# A nanobody on the helices of a sigma-70 factor

The nanobody in this run covered a helical surface of a bacterial RNA polymerase sigma-70 factor. Exposed hydrophobic side chains lay beside a polar stretch rich in aspartate and glutamate, with lysines and arginine around the edges.

Target sequence: MNKQITFIDIVKRHRGILYKVITMYCTNDDDKKDLEQEILIQIWKSLSSYNDSYAITTWLYRISMNVAISHYRKTFKKKVTLYD

Starting nanobody: QVQLVESGGGLVQAGGSLRLACIASGRTFGRQAMAWFRQAPGKEREFVAAITSRGRSTYYGESVKGRFTISRDNAKNTVYLQMNRLKPEDTAVYFCAAFLRLFGDDGDTPLYVFWGQGTQVTVSS

Residues are numbered sequentially along each chain, not by an antibody scheme. Every structure and every effect on binding described here was computed, not measured.

At the start, the binder's CDR2 lay along the target's Asp30, Asp34, Gln37, Glu38 and Ile41. CDR3 reached from the target's Phe7 across to Tyr19 and Glu36, while framework aromatics met its Trp44 and Lys45. Each mutant was made from the best design so far, called the reference, and compared with it. All mutations were in the binder.

## Asparagine in place of Phe99, threonine in place of Leu100

This pair left predicted affinity about the same, and the starting design remained the reference. Phe99 had packed against the target's Ile41 and Trp44, whereas asparagine kept only Trp44. Leu100 had just grazed the target's Leu40, and threonine made no steady contact. New packing by the binder's Ala97, Leu111 and Val113 may have offset the losses.

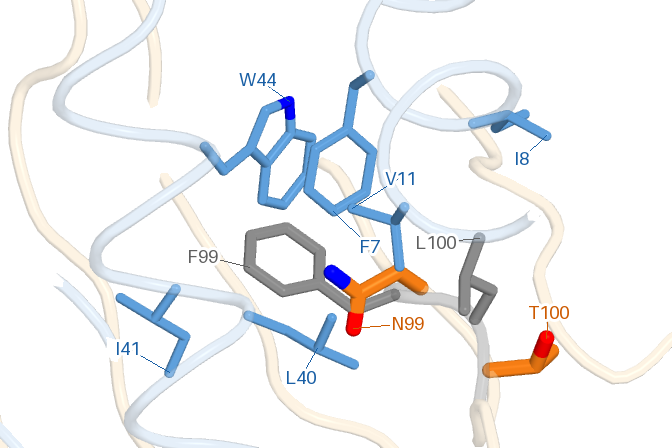
Asparagine in place of Phe99 and threonine in place of Leu100 near Leu40, Ile41 and Trp44, with old side chains gray, new ones orange and target residues blue. The close-ups each come from a single predicted structure, whose polar contacts are dashed; only those that persist from model to model count as bonds in the text.

## Isoleucine in place of Ser53, histidine in place of Ser57

The predicted effect was negative, and the mutant was dropped. Ser53 had hydrogen-bonded to the target's Gln37 through both backbone and side chain, and Ser57 had bonded to its Glu38. The mutant could not be placed on the target with confidence, so its contacts were unknown. Isoleucine has no hydroxyl to offer Gln37, which was one possible cause.

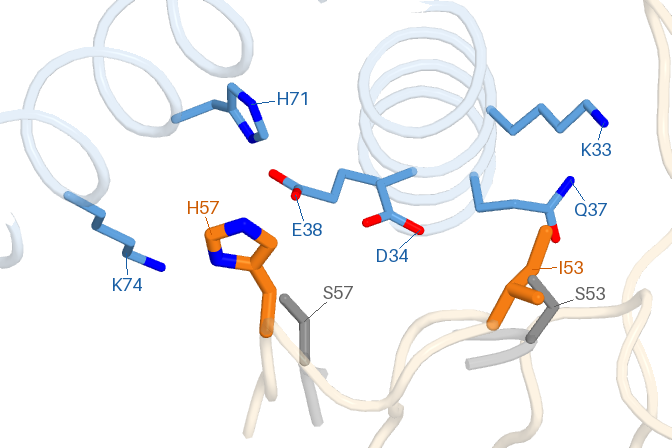
Isoleucine in place of Ser53 and histidine in place of Ser57, with the target's Asp34, Gln37 and Glu38.

## Leucine in place of Ser53, tryptophan in place of Arg54

Predicted affinity decreased, so the reference stood. Again no reliable binding geometry emerged. The mutations removed both the serine hydroxyl and the charge that had paired Arg54 with the target's Asp30. Bulky hydrophobic groups probably suited this polar patch poorly, although neither mutation was tested alone.

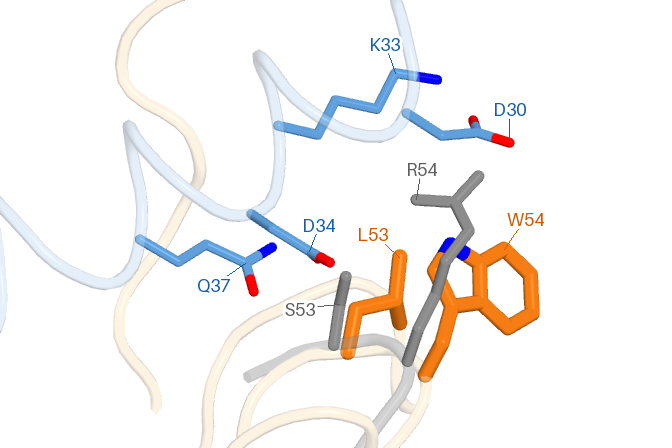
Leucine in place of Ser53 and tryptophan in place of Arg54, with the target's Asp30, Asp34 and Gln37.

## Arginine in place of Ser57, lysine in place of Arg101

The predicted effect was neutral, and neither mutation was kept. Arg57 turned the hydrogen bond with the target's Glu38 into a salt bridge, but also came close to its Lys74, so repulsion may have cancelled the attraction. Arg101 had sat near the target's like-charged Lys33, while lysine only brushed Glu36.

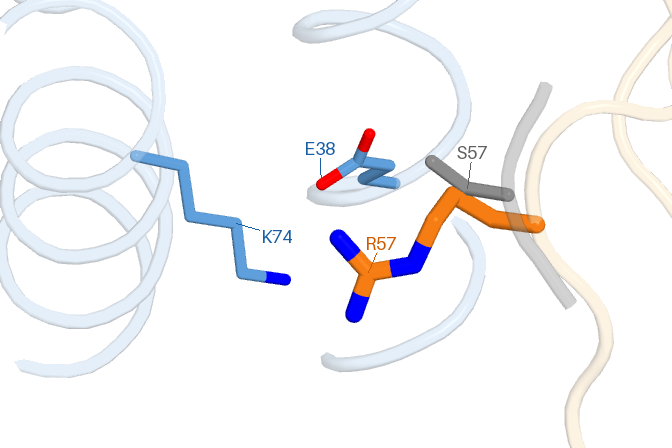
Arginine in place of Ser57, with the target's Glu38 and Lys74.

## Leucine in place of Ala33

Predicted affinity hardly moved, and alanine stayed. Ala33, in CDR1, had rested on the target's Gln37. Leucine reached Ile41 as well, and the binder's Phe99 picked up the target's Phe7. There was evidently room for a longer aliphatic side chain, but no reward for it.

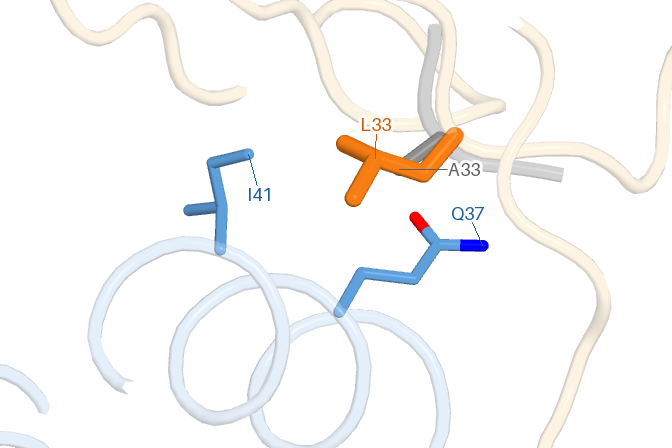
Leucine in place of Ala33, with the target's Gln37 and Ile41.

## Threonine in place of Arg31, serine in place of Leu100

Predicted affinity increased, and this mutant became the reference. Arg31 had scarcely reached the target's Gln37, but Thr31 made a backbone hydrogen bond to it. Ser100, like the leucine, only skimmed the target's Leu40. Elsewhere, the binder's Leu111 gained packing on Phe7 and Ile8 and its Val113 on Trp44, while its Leu102 lost Arg15. Smaller side chains may have let the loops settle closer, but the credit belonged to the pair.

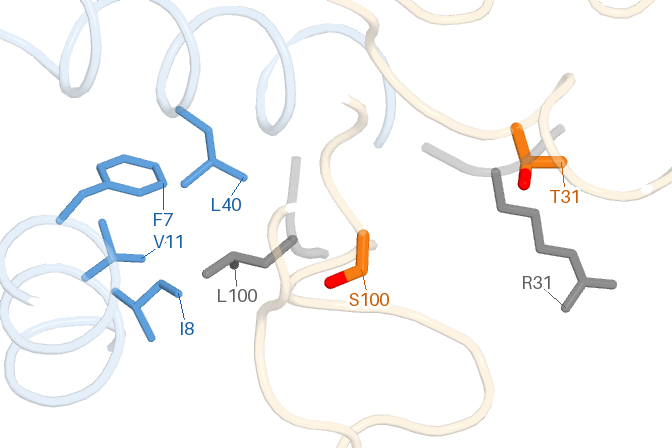
Threonine in place of Arg31 and serine in place of Leu100, with the target's Phe7, Ile8, Val11 and Leu40.

## Leucine in place of Phe99

The predicted effect was strongly positive, and the mutation was carried into a new reference. Phenylalanine had lain against the target's Ile41 and Trp44. Leucine gave up Ile41 and nestled among Phe7, Leu40 and Trp44, suggesting that it fitted this hydrophobic hollow better than a rigid, flat ring did.

The binder's Ala35 also gained packing on Trp44, and its Thr109 a backbone hydrogen bond to Lys12. The improvement came despite some losses, including the hydrogen bond from the binder's Tyr59 to Glu38 and a salt bridge from its Arg101 to Glu36.

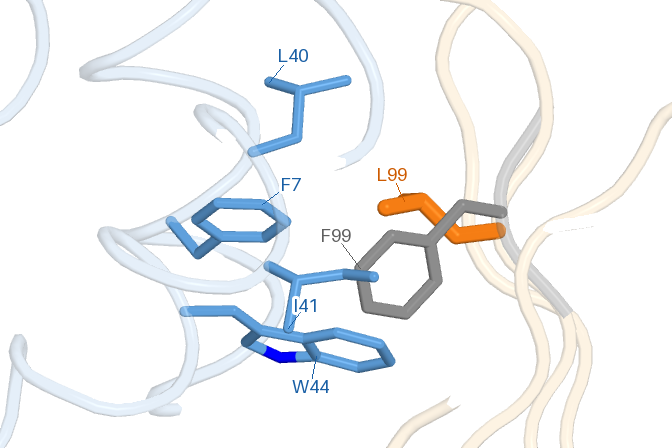
Leucine in place of Phe99, with the target's Phe7, Leu40, Ile41 and Trp44.

## Histidine in place of Ser57, valine in place of Tyr59

These mutations made no real difference to predicted affinity and were set aside. His57 packed on the target's Glu38 without the serine's hydrogen bond. Tyr59 had covered Glu38 and Ile41, whereas valine touched Ile41 and Lys45. The binder's Glu62 gained a salt bridge to Lys45, but backbone bonds to the target's Lys12 disappeared. Histidine being tolerated here made Ile53 the likelier culprit in the earlier pairing.

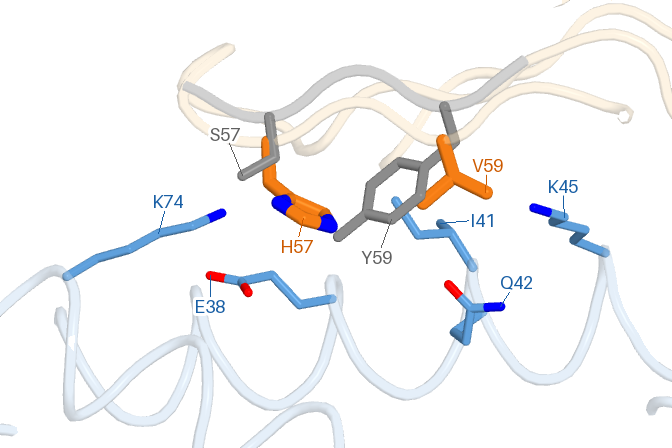
Histidine in place of Ser57 and valine in place of Tyr59, with the target's Glu38, Ile41 and Lys45.

## Isoleucine in place of Leu99

Predicted affinity decreased, and leucine was retained. Of the leucine's target partners, Phe7, Leu40 and Trp44, isoleucine held only Trp44. The backbone bond from the binder's Thr109 to Lys12 also went. The two side chains are isomers, so shape was the likely reason: isoleucine branches next to the backbone and apparently could not fill the hollow in the same way.

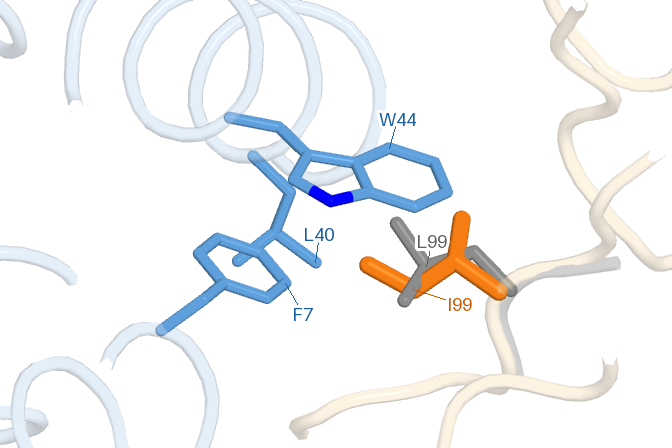
Isoleucine in place of Leu99, with the target's Phe7, Leu40 and Trp44.

## Serine in place of Ala33

The predicted effect was negligible, leaving the reference as it was. In that design Ala33 packed on the target's Gln37 and Ile41. Serine kept only Ile41, and its hydroxyl found no hydrogen-bond partner on the target.

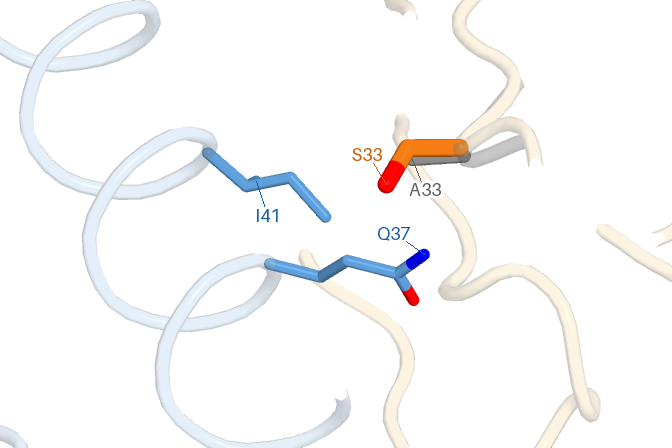
Serine in place of Ala33, with the target's Gln37 and Ile41.

## Valine in place of Leu102, tyrosine in place of Asp105

Here the predicted effect was negative, and both mutations were discarded. Leu102 had been seated among the target's Val11, Arg15, Leu18, Glu36 and Leu40, with a backbone hydrogen bond to Glu36. The shorter valine merely grazed Glu36 and Leu40, and the binder's neighbouring Phe103 lost Tyr19. Neither aspartate nor tyrosine at 105 made steady contact, so the vacated pocket was the more plausible cause, though it was not isolated.

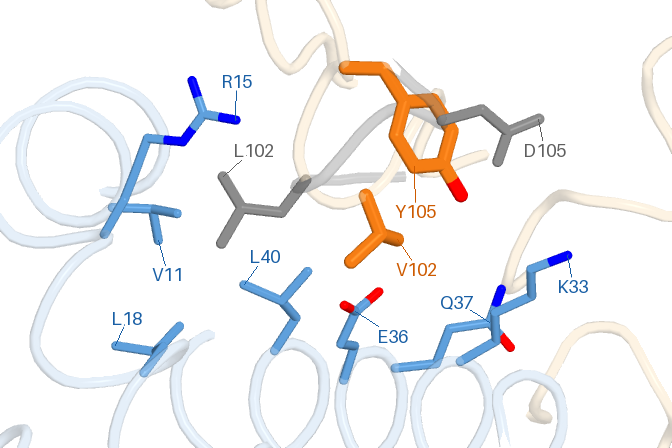
Valine in place of Leu102 and tyrosine in place of Asp105, with the target's Val11, Arg15, Leu18, Glu36 and Leu40.

## Tyrosine in place of Gln32, valine in place of Thr109

Predicted affinity was essentially unchanged, and the mutant went no further. Tyr32, like the glutamine, lay at the very edge of the target's Gln37. Thr109 had made a backbone bond to the target's Lys12 and packed on Arg15, and valine did neither, which suggested that these contacts contributed little.

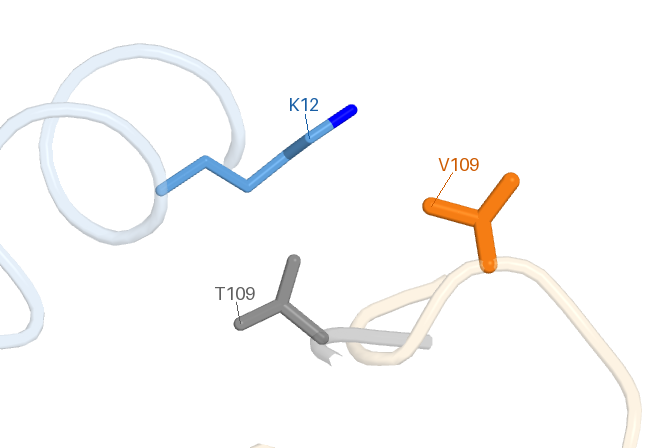
Valine in place of Thr109 near the target's Lys12, with the old binder laid onto the new pose.

## Leucine in place of Gln32, arginine in place of Tyr59

With this pair predicted affinity increased, and the mutant took over as the reference. Leu32 stayed as marginal to the target's Gln37 as glutamine had been. Arg59 gave up the tyrosine's packing on Glu38, kept Ile41 and added a hydrogen bond to Gln42. The binder's Thr52 came onto Gln37 and Glu38, while its Ser57 lost the bond to Glu38 and its Ala33 lost Ile41.

Arginine can lay its aliphatic stem on a hydrophobic residue and still reach a polar one. That made it an appealing explanation, but a contribution from Leu32 could not be excluded.

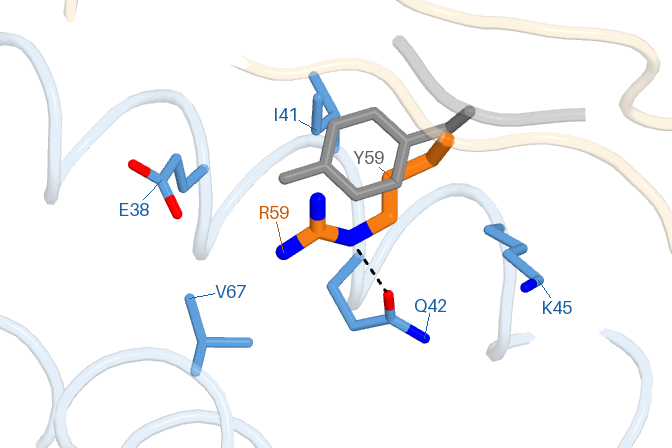
Arginine in place of Tyr59, with the target's Glu38, Ile41 and Gln42.

## Threonine in place of Ser57

No appreciable change in predicted affinity followed, and serine stayed. Ser57 now only packed on the target's Glu38, and threonine restored the hydrogen bond as well. Such an exposed bond may have been worth little more than the bonds to water that it replaced.

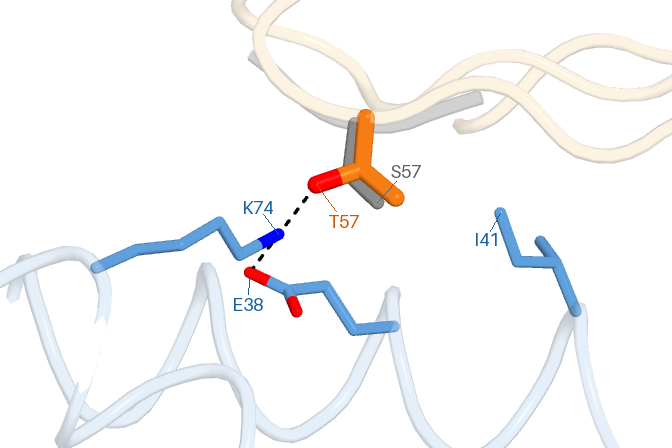
Threonine in place of Ser57, with the target's Glu38, Ile41 and Lys74.

## Histidine in place of Ala33

Predicted affinity decreased sharply, and the mutation was rejected. Alanine had simply packed on the target's Gln37, while histidine hydrogen-bonded to it and reached Ile41 too. However, the binder lost the bonds from Thr31 to Gln37 and from Arg59 to Gln42, along with the packing of Leu102 on Arg15. Leucine had been tolerated here in an earlier background, so size alone was an unconvincing explanation. A rigid, polar ring may have displaced its neighbours.

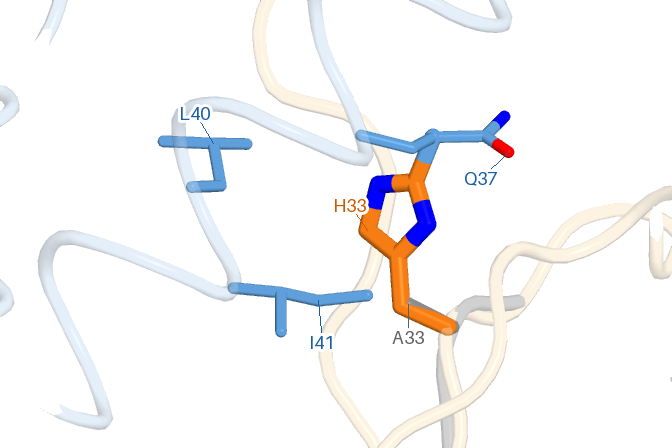
Histidine in place of Ala33, with the target's Gln37, Leu40 and Ile41.

## Valine in place of Ala50, proline in place of Arg56

The predicted effect was negative, and the reference was kept. Val50 added the target's Trp44 to the alanine's contact with Ile41, but the binder's Trp115 lost its own packing on Trp44. Arg56 had formed a salt bridge with the target's Asp34, albeit near Lys78, and proline made no lasting contact. The lost charge pair, a constrained CDR2 backbone or crowding at Trp44 could each have been responsible.

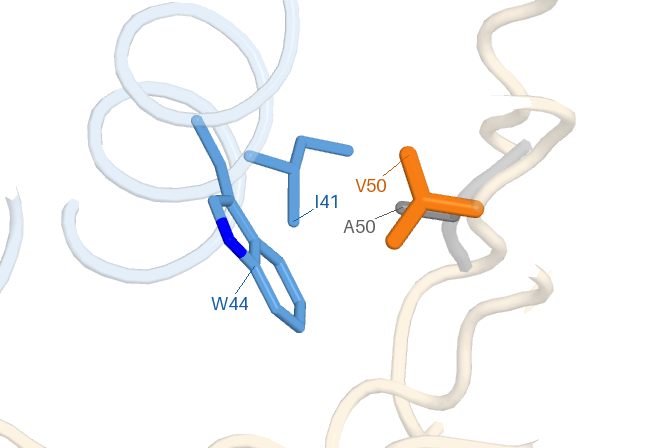
Valine in place of Ala50, with the target's Ile41 and Trp44.

## The best design and what this target wants

The best design carried threonine in place of Arg31, leucine in place of Gln32, arginine in place of Tyr59, leucine in place of Phe99 and serine in place of Leu100. Its predicted affinity was far higher than that of the start, and its interface was modelled with confidence.

Final nanobody: QVQLVESGGGLVQAGGSLRLACIASGRTFGTLAMAWFRQAPGKEREFVAAITSRGRSTRYGESVKGRFTISRDNAKNTVYLQMNRLKPEDTAVYFCAALSRLFGDDGDTPLYVFWGQGTQVTVSS

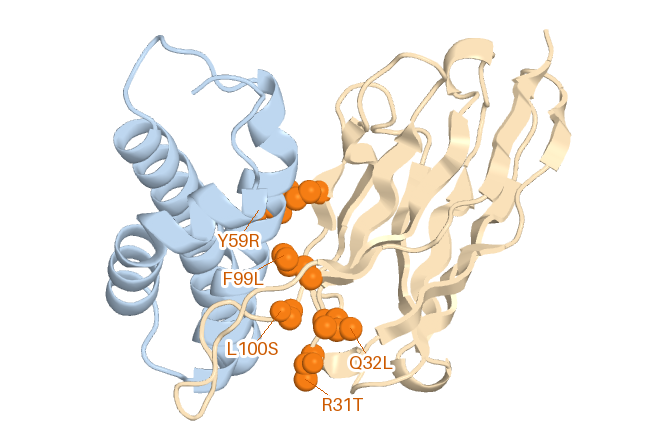
The whole final complex, with the target pale blue, the binder pale orange and the side chains that differ from the start as orange spheres.

Above all, the predictions favored well-fitted hydrophobic side chains in CDR3. Leucine at binder position 99, against the target's Phe7, Leu40 and Trp44, was the only single mutation to bring a gain. Leu102 and Phe103 covered the surface around the target's Val11, Arg15, Tyr19 and Glu36, while the binder's Phe37, Val113 and Trp115 helped enclose Trp44.

Along the polar stretch, the favored design kept Ser53 and the Thr31 backbone bonded to the target's Gln37, with Arg54 and Arg56 facing the acidic patch of Asp30 and Asp34. Its Arg59 spanned the target's Ile41 and Gln42. Support for these choices came from paired mutations, and binder position 57 accepted several polar side chains.

The predictions argued clearly against isoleucine at 99 and histidine at 33, where alanine sufficed. Less directly, they argued against shortening Leu102, putting bulky hydrophobic residues at 53 and 54, or combining valine at 50 with proline at 56. An extra contact was not in itself enough to raise predicted affinity, particularly when neighbouring residues lost theirs.